Researcher: The surface this binder covers is mostly helical, with a short loop, and it mixes arginines and acidic residues with small alanines and a phenylalanine. It belongs to a DUF3717 domain-containing protein from Burkholderiaceae. The binder is a nanobody, and both chains are numbered sequentially from their first residue.

Target: MPSDTYSISELEIAINYWRERFPSRGDELALCPEASALATLYASMIVHAQQTFSFQEQNGRVRAALDAAYEVLQR

Starting nanobody: QVQLQESGGGLVQPGGSLRLSCAASGFTSPPVDMRWYRQAPGEEREFVAFIIVKSGRTNYADSVKGRFTISRDNGKNTLYLQMNSLKPEDTAVYFCVAESYSRPESWGQGTQVTVSS

Modeller: All the structures and outcomes here are computed, not measured, so real binding could turn out differently. Whether any of these designs binds is unknown. In the starting model, CDR1 and CDR3 reach the target's Gly60, Arg61 and Arg63, while CDR2 lies over Phe55, Arg63 and Asp67.

Researcher: Start in CDR1 with D33E. The binder's Asp33 packs against the target's Gly60 and forms a salt bridge with its Arg63. What does one more carbon in the side chain do?

Modeller: It brings a predicted gain, so Glu33 is carried forward in the new incumbent. Glu33 keeps both the packing on Gly60 and the salt bridge with Arg63. The longer acid may simply suit the distance to the arginine better, though the contacts alone don't show why it helps.

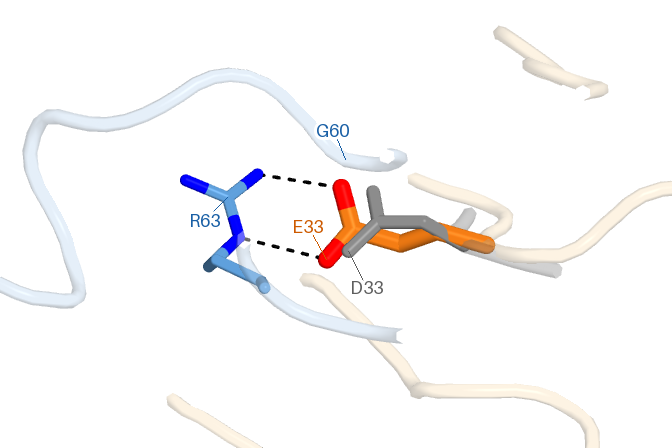
Close-up of D33E beside the target's Gly60 and Arg63, with the old side chain in gray, the new one in orange and the target's residues in blue. Only one of the repeated predictions is pictured each time, with dashes for its possible hydrogen bonds; the text follows the consensus of the predictions, so the two can differ.

Researcher: Next to it, the binder's Val32 rests on the target's Arg61 and Ala64. The mutation is V32L, a larger aliphatic side chain.

Modeller: By the score, this mutant is inferior to the incumbent, which keeps Val32. Leu32 rests on the same two residues, so no lost contact accounts for the drop. The added bulk may be poorly accommodated here.

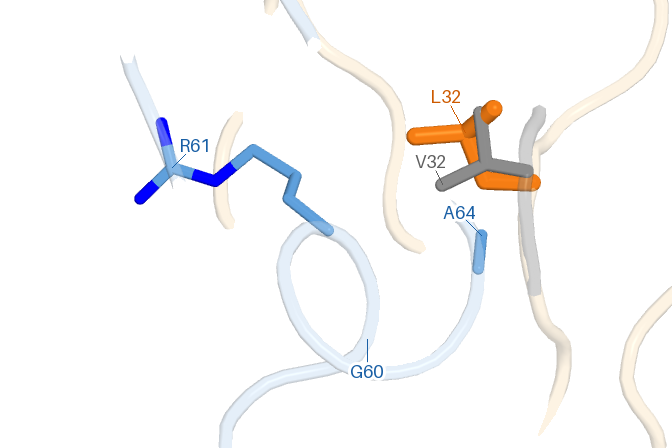
Close-up of V32L with the target's Gly60, Arg61 and Ala64.

Researcher: And V32I? It also adds a carbon, but branches next to the backbone as valine does. The residue being replaced still touches Arg61 and Ala64.

Modeller: Predicted affinity is lower again, and Val32 stays. Ile32 also preserves both contacts. Since the two larger aliphatics both lose, size is a reasonable suspect, but that is an inference.

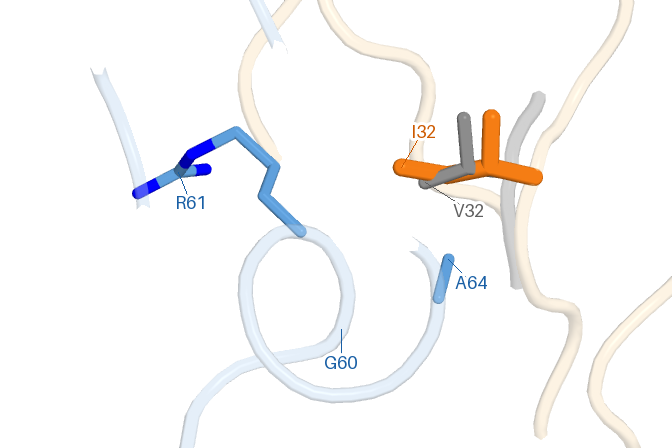
Close-up of V32I with the target's Gly60, Arg61 and Ala64.

Researcher: Now CDR3. The incumbent's Tyr101 packs against the target's Pro33, Glu34 and Arg61, and its side chain hydrogen-bonds to the backbone of Arg61. Y101F removes only the hydroxyl.

Modeller: The model sees no real difference in binding, and the incumbent is kept with its tyrosine. Phe101 still packs on Pro33, Glu34 and Arg61, but the hydrogen bond is gone. That bond probably adds little, and the ring seems to do most of the work.

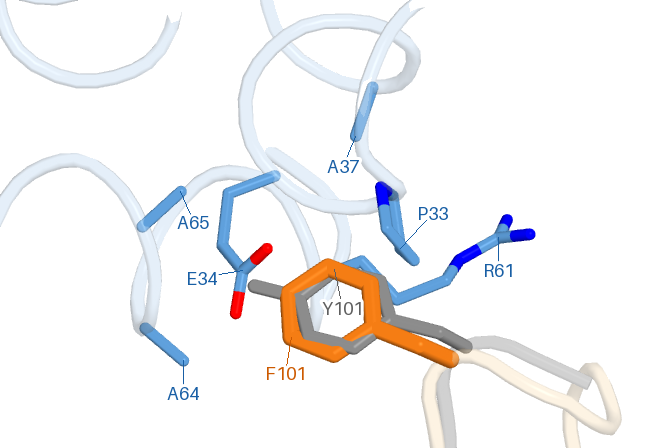
Close-up of Y101F with the target's Pro33, Glu34, Ala37, Arg61, Ala64 and Ala65.

Researcher: Back to CDR1 for E33T. Glu33 packs on Gly60 and holds Arg63 through a salt bridge, whereas threonine is shorter and uncharged.

Modeller: This mutant is much less likely to bind, by the model, so Glu33 remains. The prediction doesn't settle on a reliable placement for the mutant, which means Thr33 has no contacts worth reading. Losing the negative charge opposite Arg63 is the likely reason.

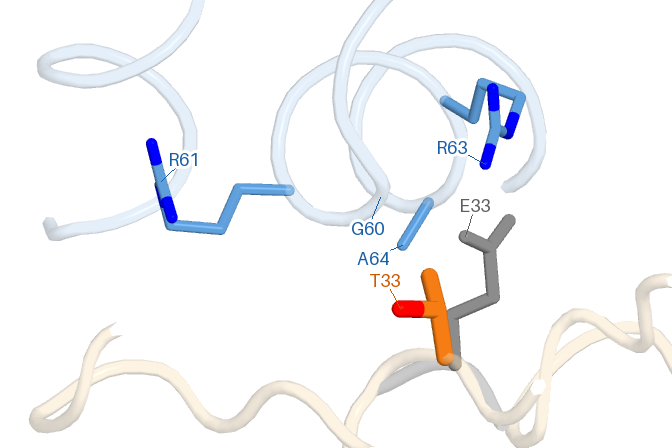
Close-up of E33T, with the variant laid onto the earlier design's pose, near the target's Gly60, Arg61, Arg63 and Ala64.

Researcher: In CDR2, the binder's Asn59 makes a hydrogen bond to the target's Gln56. What about N59L, which trades a polar side chain for a greasy one?

Modeller: Predicted affinity is essentially unchanged, and the incumbent retains Asn59. Leu59 packs against Gln56 instead of hydrogen-bonding to it. One kind of contact appears to make up for the other.

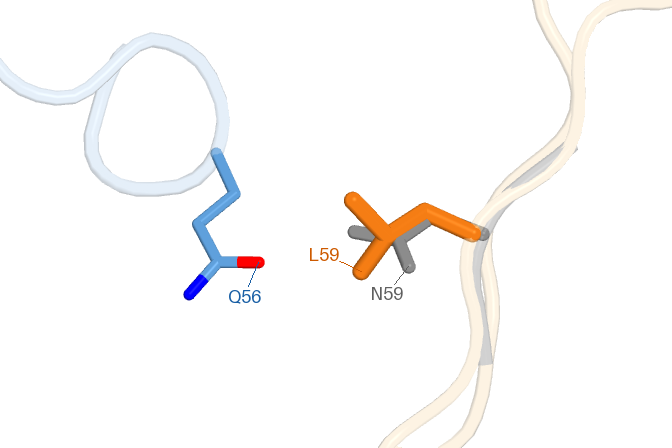
Close-up of N59L with the target's Gln56.

Researcher: Return to Tyr101, with its packing on Pro33, Glu34 and Arg61 and its hydrogen bond to the backbone of Arg61. Y101H puts in a smaller, more polar ring.

Modeller: It comes out level with the incumbent, so Tyr101 is not replaced. His101 packs on the same three residues without the hydrogen bond, while the binder's Glu99 gains one to the backbone of Arg61. Like phenylalanine, histidine offers an aromatic ring, which may be what this spot needs.

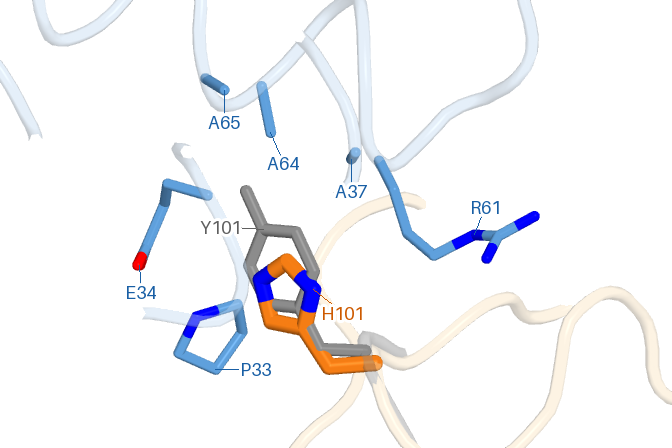
Close-up of Y101H with the target's Pro33, Glu34, Ala37, Arg61, Ala64 and Ala65.

Researcher: Then Y101I tests a side chain that is greasy but not aromatic, in place of the same tyrosine contacts.

Modeller: The mutant is predicted to bind more weakly, and Tyr101 holds its place. Ile101 still packs on Pro33, Glu34 and Arg61, and the binder's Phe50 even picks up packing on Gln56. With the contacts so similar, the missing aromatic ring is the simplest explanation.

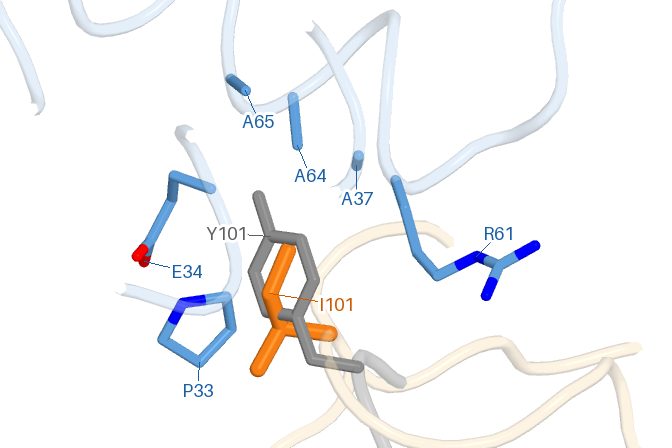
Close-up of Y101I with the target's Pro33, Glu34, Ala37, Arg61, Ala64 and Ala65.

Researcher: Two mutations together now: E33D, which restores the original aspartate, and Y101S. Glu33 has its Gly60 packing and Arg63 salt bridge; Tyr101 has its Pro33, Glu34 and Arg61 packing and its backbone hydrogen bond.

Modeller: The double mutant suffers a large predicted loss, and neither mutation is kept. No dependable pose emerges, so the new contacts can't be read. Serine is too small to replace the tyrosine's packing, which may matter, but the pair doesn't reveal how much each mutation costs.

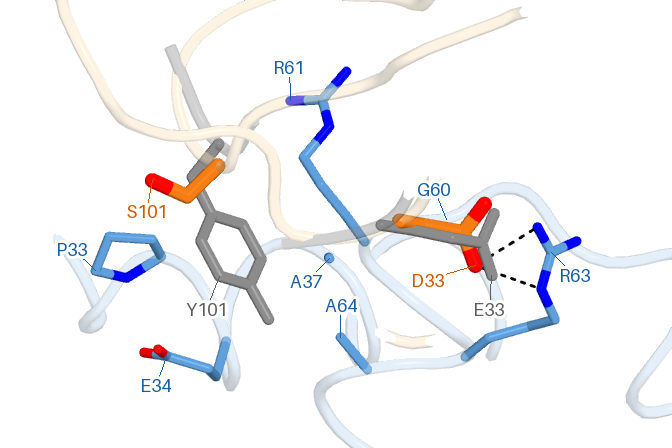
Close-up of Y101S and E33D with the target's Pro33, Glu34, Ala37, Gly60, Arg61, Arg63 and Ala64.

Researcher: Another pair, R57Y and E99Y. In CDR2, Arg57 packs on the target's Phe55 and forms a salt bridge with Asp67. In CDR3, Glu99 packs on Gly60 and Arg61, forms a salt bridge with Arg61, and hydrogen-bonds to the backbone of Gly60.

Modeller: By the score, the mutant is far inferior, and the incumbent keeps both charged residues. Its placement on the target is too uncertain to interpret. Two salt bridges are given up at once, a plausible cause, but the blame can't be divided between them.

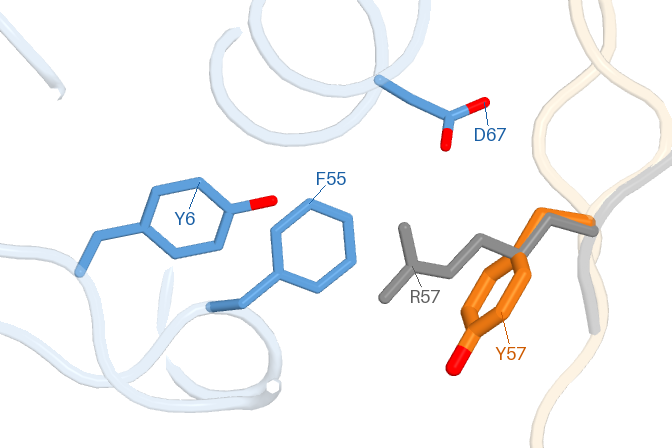
Close-up of R57Y, with the variant laid onto the earlier design's pose, near the target's Tyr6, Phe55 and Asp67.

Researcher: So isolate position 99 with E99Q. It nearly preserves the shape of Glu99 but removes the charge that pairs with Arg61.

Modeller: Predicted affinity is far lower, and Glu99 stays. Gln99 still packs on Arg61 but loses Gly60 and the salt bridge. The backbones of the binder's Ser100, Tyr101 and Arg103 gain hydrogen bonds to Arg61, yet the score still falls. The negative charge looks hard to replace.

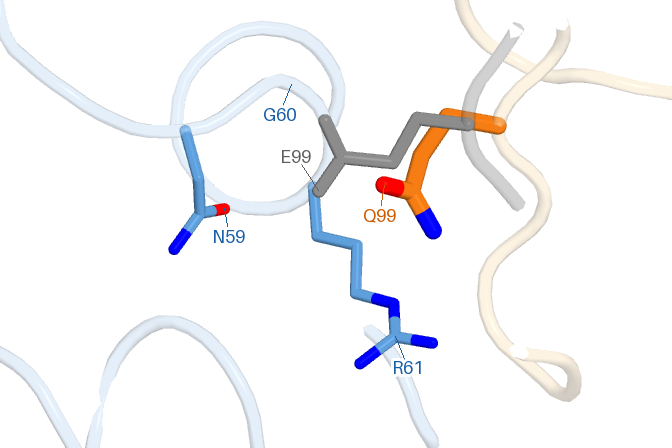
Close-up of E99Q with the target's Asn59, Gly60 and Arg61.

Researcher: Does E99H fare differently? It swaps the same acid, with its Gly60 and Arg61 contacts, for a ring that can be neutral or positive.

Modeller: The mutant is much less likely to bind, by the model, and is set aside. The predicted pose can't be trusted, so His99 has no clear contacts. Histidine brings no negative charge to face Arg61, which fits the result with glutamine.

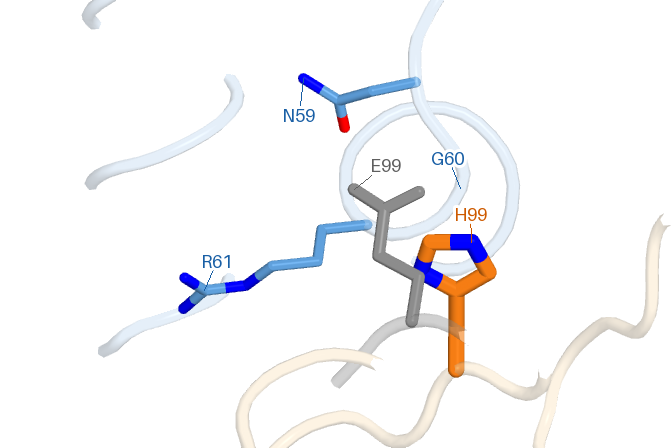
Close-up of E99H with the target's Asn59, Gly60 and Arg61.

Researcher: Y101D places an acid where Tyr101 packs on Pro33, Glu34 and Arg61 and hydrogen-bonds to the backbone of Arg61.

Modeller: A predicted loss, so the tyrosine remains. Asp101 packs only on Pro33 and sits near the like charge of the target's Glu34. Glu99 gains a hydrogen bond to the backbone of Arg61, without rescuing the mutant. Less packing and some repulsion probably both count.

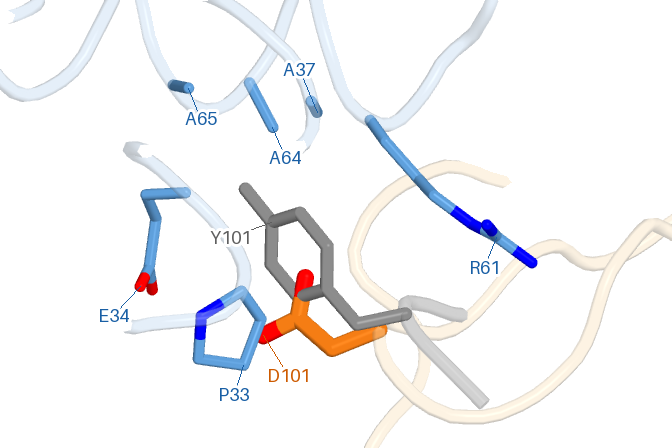
Close-up of Y101D with the target's Pro33, Glu34, Ala37, Arg61, Ala64 and Ala65.

Researcher: In CDR2, the incumbent's Phe50 packs on the target's Arg63. F50Y adds a hydroxyl to that ring.

Modeller: The two are about equal by the score, and Phe50 is retained. Tyr50 still packs on Arg63 and adds both packing and a hydrogen bond to Gln56. Those extra contacts bring no predicted benefit, and the model doesn't show why.

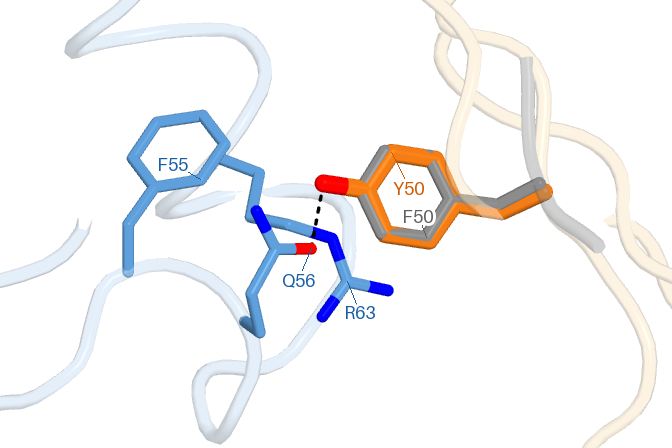
Close-up of F50Y with the target's Phe55, Gln56 and Arg63.

Researcher: Y101D again, now joined by P104W. Tyr101 has the contacts already described, while Pro104, late in CDR3, only grazes Arg61.

Modeller: This double mutant is predicted to bind more weakly than the incumbent, which is unchanged. Asp101 has only marginal contact with Pro33 and Arg61, and Trp104 finds no lasting hold on the target. Tryptophan's large ring doesn't make up for the missing tyrosine, though its own effect isn't isolated.

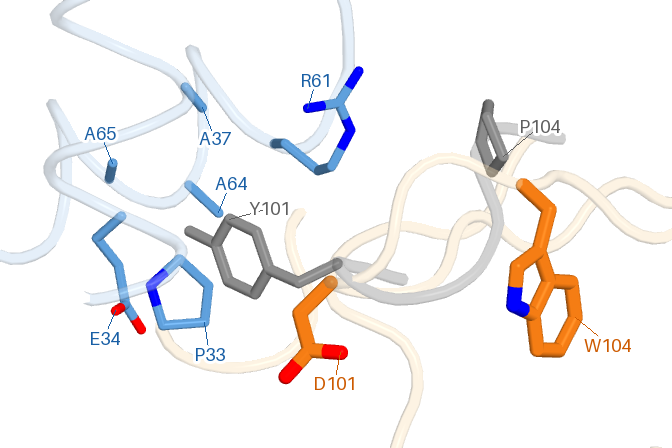
Close-up of Y101D and P104W with the target's Pro33, Glu34, Ala37, Arg61, Ala64 and Ala65.

Researcher: The next pair is S55T and P104G. Ser55, in CDR2, hydrogen-bonds to the target's Asp67; Pro104 still has just its slight touch on Arg61.

Modeller: The mutant is superior by the score, so Thr55 and Gly104 both enter the new incumbent. Thr55 keeps the hydrogen bond and also packs on Asp67 and Glu71, while Arg57 adds packing on Asp67. Gly104 touches Arg61 as lightly as before. Threonine's extra methyl may help, but the gain belongs to the pair.

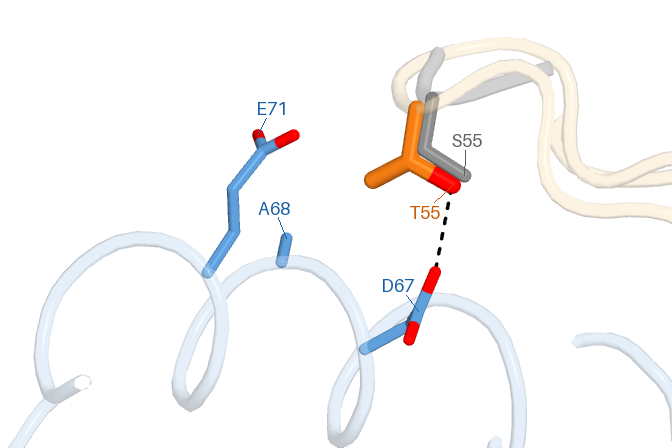
Close-up of S55T with the target's Asp67, Ala68 and Glu71.

Researcher: Finally, E99D shortens the CDR3 acid. Glu99 packs on the target's Asn59, Gly60 and Arg61, with a salt bridge to Arg61 and a hydrogen bond to the backbone of Gly60.

Modeller: It is predicted to bind more tightly, and Asp99 replaces Glu99 in the incumbent. The salt bridge, the hydrogen bond and the packing on Gly60 and Arg61 all persist; only the contact with Asn59 goes. The charge is preserved, but the contacts don't explain why the shorter acid does better.

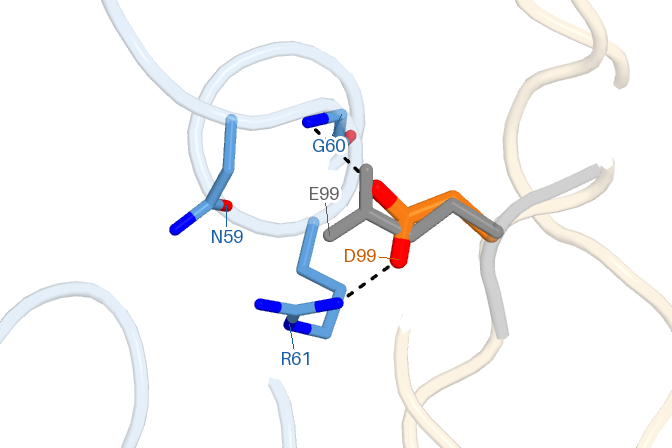
Close-up of E99D with the target's Asn59, Gly60 and Arg61.

Researcher: Where does that leave the best design?

Modeller: It is this last mutant, which carries D33E, S55T, E99D and P104G and has a large predicted gain over the start.

Final nanobody: QVQLQESGGGLVQPGGSLRLSCAASGFTSPPVEMRWYRQAPGEEREFVAFIIVKTGRTNYADSVKGRFTISRDNGKNTLYLQMNSLKPEDTAVYFCVADSYSRGESWGQGTQVTVSS

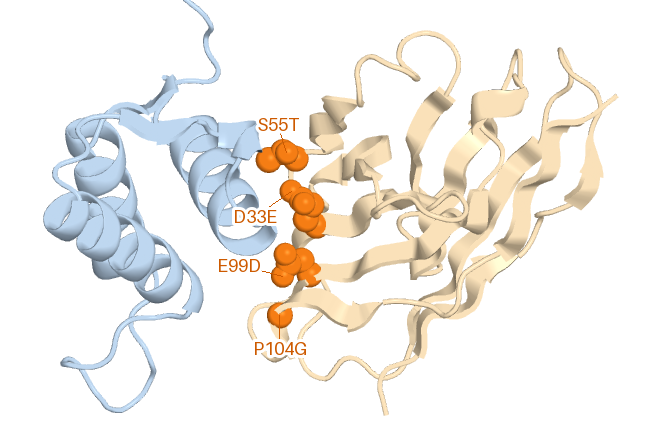
The whole final complex, with the target in pale blue, the binder in pale orange and the side chains that differ from the start as orange spheres.

Researcher: What does this target want from a binder?

Modeller: The predictions favor acids facing its arginines. Position 33 does best with glutamate, opposite Arg63, and position 99 with aspartate, opposite Arg61. Uncharged threonine at 33 and glutamine or histidine at 99 are all heavily penalized.

Position 101 favors an aromatic ring over Pro33, Glu34 and Arg61: tyrosine, phenylalanine and histidine score alike, while isoleucine and aspartate fall behind. Serine was tried only alongside E33D, so its own cost is unknown. At position 32, valine is preferred to its larger aliphatic relatives.

CDR2 is more tolerant in places. Phenylalanine or tyrosine serves at 50, and asparagine or leucine at 59. Arg57 pairs with Asp67 and looks worth keeping, though it was replaced only together with Glu99. Threonine at 55 and glycine at 104 are favored as a pair, with their separate shares unresolved.

The main things to avoid are losing the acids at 33 and 99 and placing an acid near Glu34. Extra contacts are no guarantee either: several mutants gain some without a better prediction.